Scientist: The target is a DUF3885 domain-containing protein from Exiguobacterium: MHILKPNQFSGDALTEHIELEEELSPFLDRSDELNQAYFNAVIRKAKGLFDALFPKGEAFTLVYHVYGDHPGNTGMFRLIRDKSLRFQTTVIRSEEEEETLWTYIVPIPDRNQLHTSRLLEAICHQDFPPLRPRLRGWATSYPAVQFIHQTDGHVLFVYDDRGAYIRATSPTHLQSLKQKIPRPTCLKKT

The starting design, our current lead, is a 65-residue minibinder: SIEIWSFDPEELAELSDKIHEILKDLGVDEEDIDRRREVAYNILRDKYGYEEDIAAFLASPFLTD

Predicted structure:
């Protein structure tokens, strides 16, 4: 299984970028006050993407990345219902010039084993510290979370409230994924 | 460089049981989450020989569930 690092999605030929919200702002009218309608819409779309790509009964791998010298607990295991699943975690430490990257790989046999709604909410709250739930725990950086379909190999990477990437294993597979996801609310051209 | 750890689920379950027993024997308050985490981290590092980063990763799952 080939796992992309968070920064590799934007340059990968088999990815499609999806904005989670294009019309609403995270802040109310020239204010520091948060716009609940924005976060409701963002989270709803993130959940819609997950539901389309990871149907009930279809196993997937939960992958998350944390940068730092001391990864700590991100709170991720509290979102996994079956204790034994968290014990099946693979941990990879990658040393890059000035930074350590930690990769955590957790097999999820069925989506009912993951509090996915709460997880997606926490991901979308990343840049908005007052909002709960959150994932950070002891970690020095906010976890970057991917879902990898076990059978088909497609990826959903929701990176924060602004957007997500989907990734396929081939150009034909990418077109198939684009047919499964909710249609964009606006056209890309002219 | 790349380092990879895979955990045997049965060995982790046994380790979790041992850590919980040690915490109980030391009289660590079940409601003091920060203290339980700190003590578990020290045990994993000092008694079981885990690297600091791995010991920190393991400490919380064994205490919260």
């Amino acid at each position: 299984m080939h796992i992309l690092k968070p920064n590799q999605f934007s340059g990968d030929a088999l990815t499609e970028h999806i904005e989670l919200e294009e019309e609403l702002s995270p802040f109310l009218d020239r204010s520091d006050e948060l716009n609940q309608a924005y976060f409701n819409a963002v989270i709803r779309k993130a959940k819609g993407l997950f539901d389309a790509l990871f149907p009930k009964g279809e196993a997937f791998t939960l992958v998350y990345h944390v940068y730092g010298d001391h990864p700590g607990n991100t709170g991720m295991f509290r979102l996994i219902r079956d204790k034994s699943l968290r014990f099946q975690t693979t941990v990879i430490r990658s040393e890059e010039e000035e930074e350590t990257l930690w990769t955590y790989i957790v097999p999820i046999p069925d989506r009912n084993q993951l509090h996915t709604s709460r997880l997606l909410e926490a991901i979308c709250h990343q840049d908005f510290p007052p909002l709960r739930p959150r994932l950070r725990g002891w970690a020095t950086s906010y976890p970057a979370v991917q879902f990898i379909h076990q059978t088909d190999g497609h990826v959903l990477f929701v990176y924060d409230d602004r957007g997500a990437y989907i990734r396929a294993t081939s150009p034909t597979h990418l077109q198939s994924l684009k047919q499964k996801i909710p249609r964009p609310t606006c056209l890309k051209k002219t | 460089s790349i380092e990879i750890w895979s955990f045997d689920p049965e060995e982790l379950a046994e380790l979790s049981d041992k850590i919980h027993e040690i915490l109980k024997d030391l009289g660590v308050d079940e409601e003091d989450i920060d203290r339980r985490r700190e003590v578990a981290y020290n045990i994993l590092r000092d008694k079981y020989g885990y690297e600091e980063d791995i010991a920190a990763f393991l400490a919380s799952p064994f205490l919260t569930d």

Where do they meet?

Colleague: Every structure and binding effect here comes from computation rather than measurement. The binder's strand pairs with the target strand carrying V91, R93 and E95. Its first helix rests against target F87, and its third covers P71, F77 and nearby residues.

Scientist: Binder F57, in that third helix, lies against target F77, T89, V91 and Y104. True or false: F57M would outperform the current lead.

Colleague: False, it is predicted to underperform, and no reliable bound arrangement emerges. Flexible methionine probably fills this largely nonpolar patch less well than a broad, rigid ring.

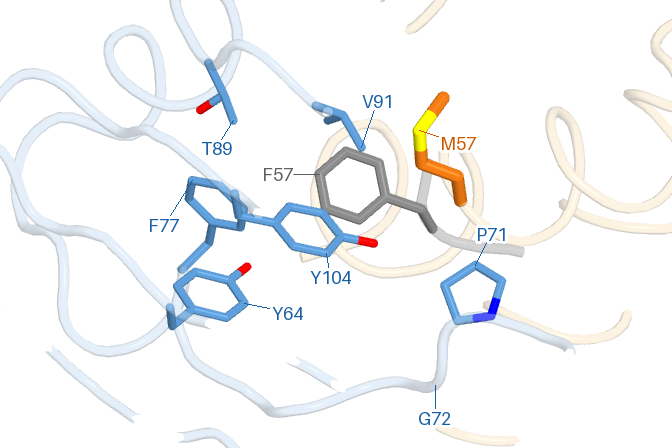
F57M near target F77, T89, V91 and Y104, with the old side chain gray, the new one orange and target residues blue. Here and below, any dashes link polar atoms that lie close in one sampled model; some don't hold up in repeat predictions, and the text doesn't count them.

Scientist: Binder F7, in the loop after the strand, contacts target V91. Is F7Y worse at binding than the current lead?

Colleague: Yes, it is predicted to be worse, and its placement is uncertain. The added hydroxyl may be costly to bury without a hydrogen-bond partner.

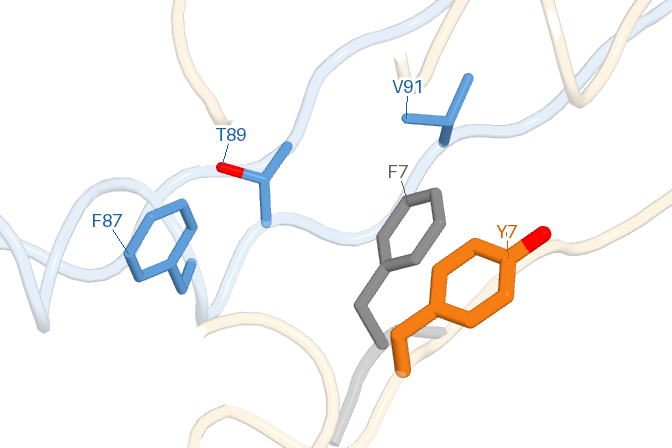
F7Y beside target F87, T89 and V91.

Scientist: I2, on the binder's strand, only grazes target I92, R93 and S94. Describe the predicted binding consequence of I2L.

Colleague: Decline. The design finds no convincing position on the target. Leucine favors strands less than isoleucine does, but such faint contacts leave the cause unclear.

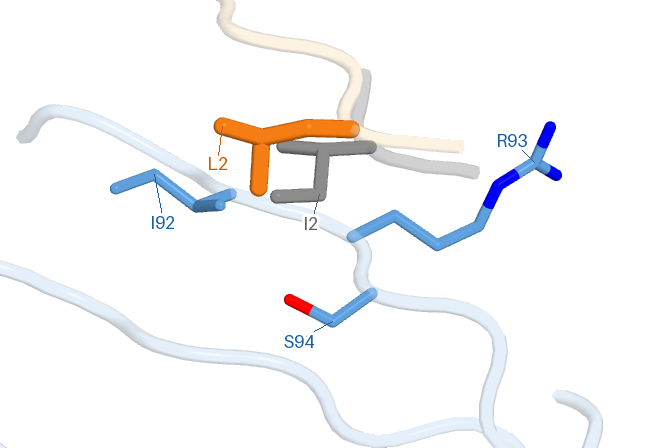
I2L beside target I92, R93 and S94.

Scientist: E3, next along the binder's strand, makes both a backbone hydrogen bond and a salt bridge with target R93. Assume E3D is introduced. Is binding predicted to drop?

Colleague: Yes, it is predicted to drop, with no dependable structure for the complex. Aspartate keeps the charge but is one carbon shorter, so reach may matter.

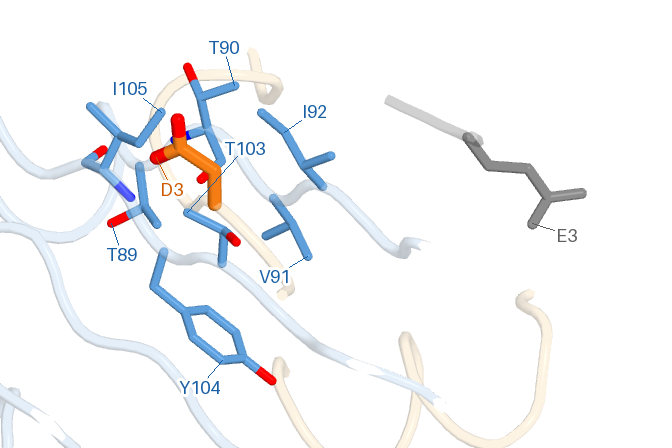
E3D laid onto the earlier design's pose, with target T89 to I92 and T103 to I105.

Scientist: Binder I4, also on the strand, rests on target I92. Would I4S be a stronger or a weaker candidate?

Colleague: Neither, the predictions seem equivalent, so I4 stays. Serine just brushes target T90, V91 and I92, suggesting that the hydrophobic contact is dispensable.

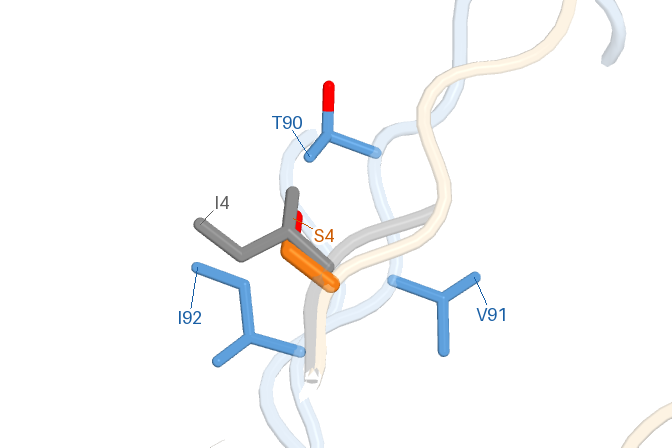
I4S beside target T90, V91 and I92.

Scientist: A56, in the binder's third helix, scarcely reaches target H70. True or false: A56I would outperform the current lead.

Colleague: True, by a large predicted margin, and it becomes the current lead. Isoleucine settles against target H70 and P71, probably filling space that alanine leaves empty. Binder W5 also trades its packing against target R93 for P71, and binder S16 gains a hydrogen bond to target K83.

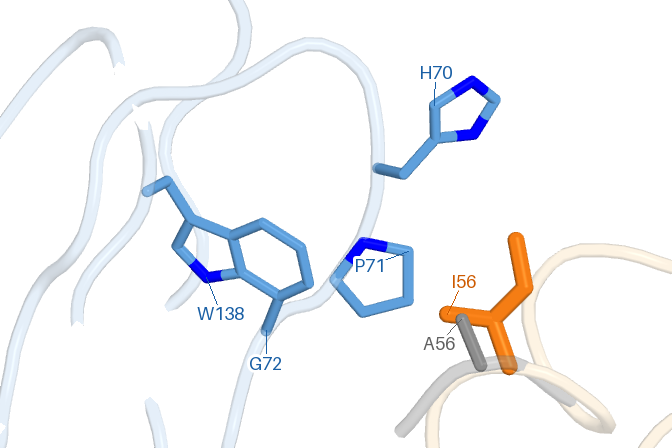
A56I beside target H70, P71, G72 and W138.

Scientist: Back to binder I2 and its faint contact with target I92, R93 and S94. Is I2Y worse at binding than the current lead?

Colleague: No, they are predicted to be comparable, so I2 stays. Tyrosine lies against target I92 and S94, but binder E3 loses its salt bridge to R93 and binder S16 its bond to K83. The gains and losses may cancel.

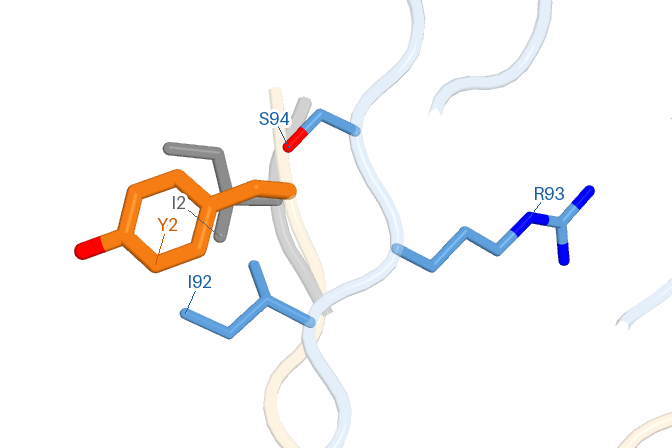
I2Y beside target I92, R93 and S94.

Scientist: S16, in the binder's first helix, hydrogen-bonds to target K83 and touches F87. What does S16D do to predicted binding?

Colleague: Weakens. Yet aspartate forms a salt bridge with K83 and keeps the F87 contact. Binder D65 also gains a backbone hydrogen bond to K83, while binder W5 shifts from target P71 back to R93. Perhaps the new charge pair does not repay the cost of shedding water.

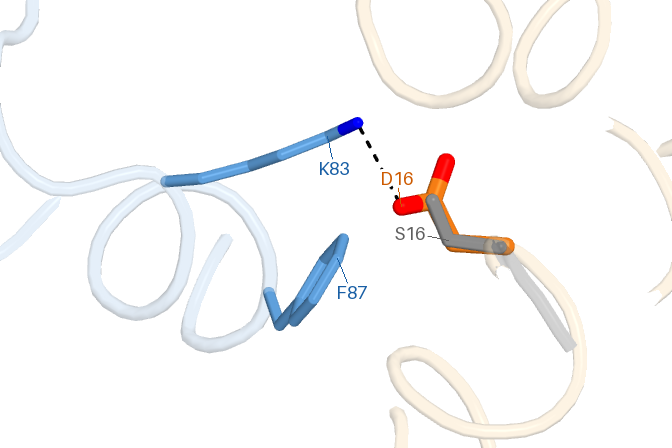
S16D beside target K83 and F87.

Scientist: Binder S6, just past the strand, skims target T90. Assume S6I is introduced. Is binding predicted to drop?

Colleague: No, it is predicted to rise, making A56I+S6I the current lead. Isoleucine still only skims T90, and binder W5 and S16 lose their respective packing with target P71 and hydrogen bond to K83. The contacts do not explain the gain.

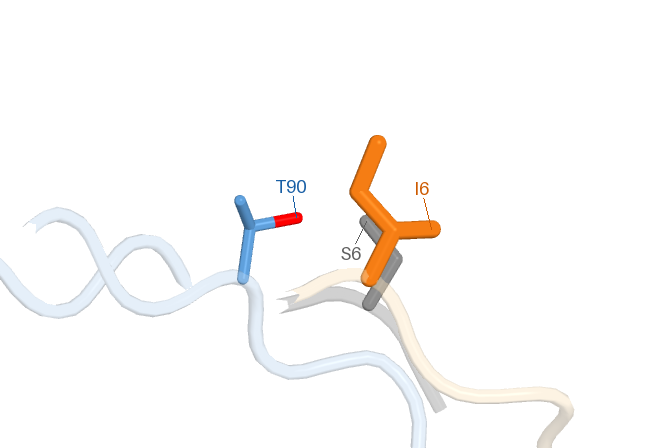
S6I beside target T90.

Scientist: Binder E3 still holds target R93 through backbone and charge. Would E3Q be a stronger or a weaker candidate?

Colleague: Far weaker, the prediction suggests. The backbone bond survives, but the salt bridge goes and, among other shifts, binder I56 leaves target P71. Taken with E3D, this suggests that both charge and length matter, although I2Y loses the same bridge without a net penalty.

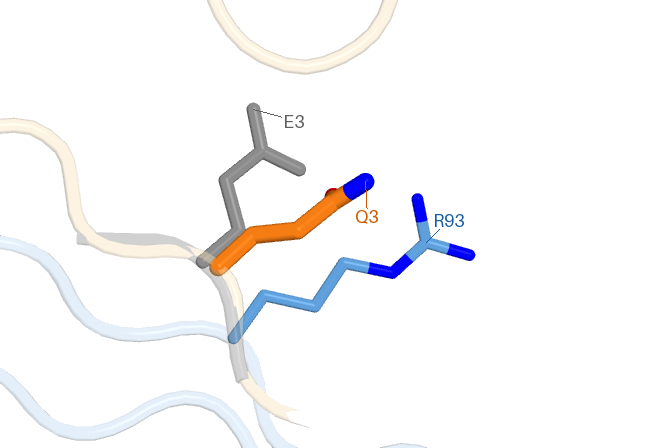
E3Q beside target R93.

Scientist: Binder F57 now sits among target P71, F77, V91 and Y104. True or false: F57D would outperform the current lead.

Colleague: False, it is predicted to fall far behind, with no trustworthy placement. Aspartate removes the ring and would bury a charge among nonpolar groups. Since methionine also falls short, the patch seems to prefer an aromatic shape.

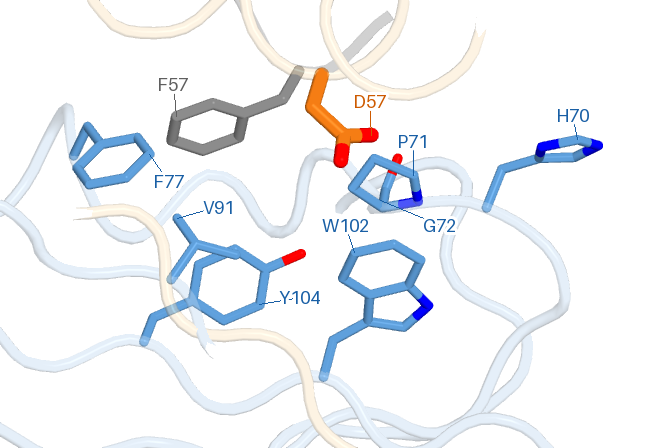
F57D laid onto the earlier design's pose, near target P71, F77, V91 and Y104.

Scientist: S60, in the binder's third helix, now has only glancing contact with target N73. Is S60I worse at binding than the current lead?

Colleague: No, it is predicted to be better, and A56I+S6I+S60I becomes the current lead. Isoleucine meets target G72, N73 and F77, probably extending the helix's nonpolar face. Elsewhere, binder P61 loses contact with target N73 and R78, while binder W5 regains target P71 and binder S16 meets target F87.

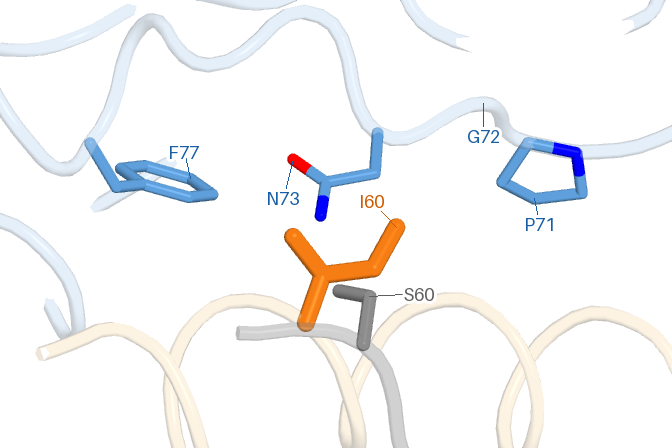
S60I beside target P71, G72, N73 and F77.

Scientist: In this lead, R37 of the binder's second helix has left target W138 and sits near another positive charge, target R78. Give the predicted binding consequence of R37K.

Colleague: Decline, and a large one. Lysine makes no lasting target contact, binder I60 and T64 both lose target F77, and binder S16 loses target F87. Arginine may help hold the binder's shape, but its own target contact does not explain the result.

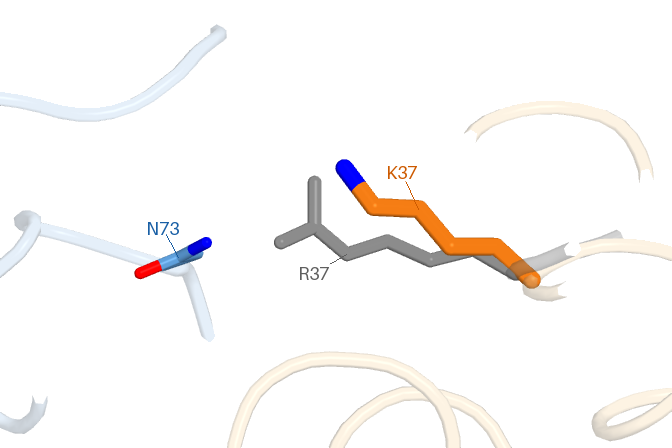
R37K with target N73.

Scientist: D53, in the binder's third helix, hydrogen-bonds to target H70, touches P71 and W102, and forms a salt bridge with R93. Assume D53L is introduced. Is binding predicted to drop?

Colleague: Yes, sharply, and the modelled complex becomes unreliable. Leucine can supply neither the side-chain hydrogen bond nor the charge, which is the likely reason.

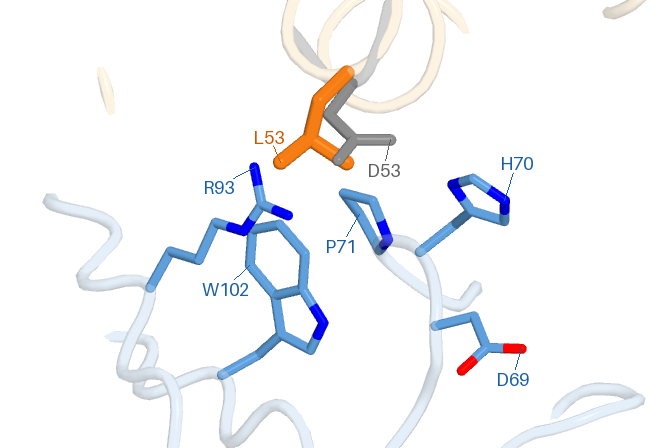
D53L laid onto the earlier design's pose, near target H70, P71, R93 and W102.

Scientist: W5, on the binder's strand, pairs its backbone with target V91 and lays its rings against P71, V91 and W102. Would W5Q be a stronger or a weaker candidate?

Colleague: Much weaker in the prediction, with no clear docking position. Glutamine could still pair through its backbone, so losing tryptophan's wide surface is the probable cause.

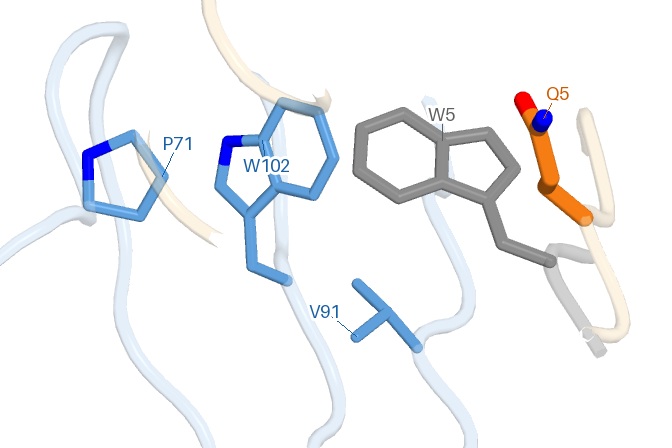
W5Q beside target P71, V91 and W102.

Scientist: Binder I4 still rests on target I92. True or false: I4E would outperform the current lead.

Colleague: False, it is expected to bind far less well, and its placement is unresolved. Since serine is tolerated in the starting design, lost packing alone seems insufficient. A negative charge beside nonpolar I92 is the likelier problem.

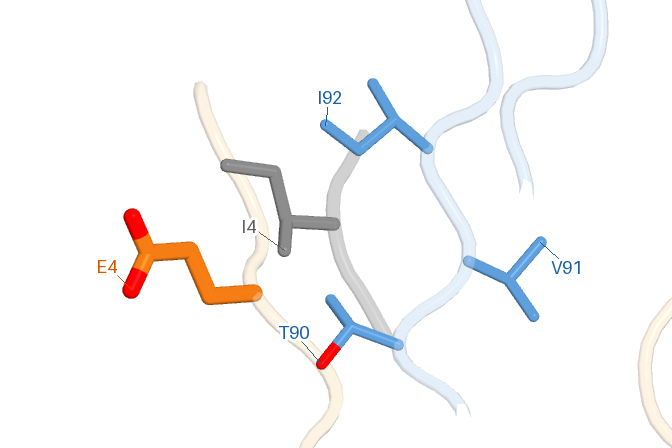
I4E laid onto the earlier design's pose, near target T90, V91 and I92.

Scientist: Which design ranks highest overall?

Colleague: S6I+A56I+S60I, which has a confidently modelled interface and is predicted to bind far better than the start: SIEIWIFDPEELAELSDKIHEILKDLGVDEEDIDRRREVAYNILRDKYGYEEDIAIFLAIPFLTD

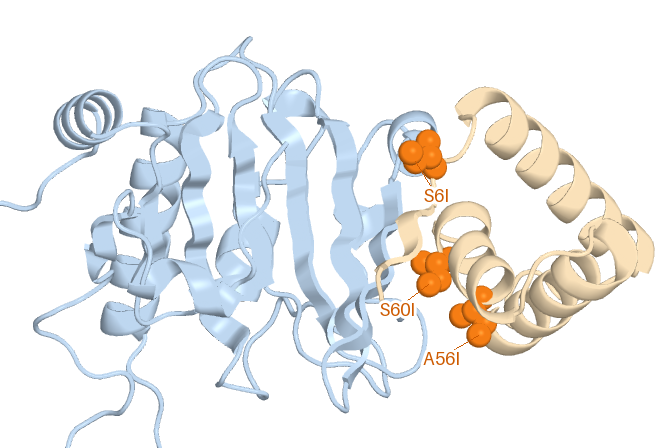
The whole final complex, with the target pale blue, the binder pale orange and the S6I+A56I+S60I side chains as orange spheres.

Scientist: What does this target want from a binder?

Colleague: The predictions favor a strand paired with the target's V91 to E95 stretch, and large aromatics at binder W5 and F57 over target P71 and V91. They favor isoleucine over small residues at binder positions 56 and 60, against the target's H70 to N73 loop and F77. Near target R93 they prefer acidic side chains, with glutamate at binder position 3 and aspartate at 53. Binder I6, F7 and R37 are also preferred over the alternatives tried, for less evident reasons.

They disfavor removing the aromatic rings, neutralizing either acid, or shortening binder E3. Binder position 2 accepts tyrosine but fares worse with leucine, and position 4 accepts serine but not glutamate. Aspartate at binder position 16 is also disfavored, even though it adds a salt bridge.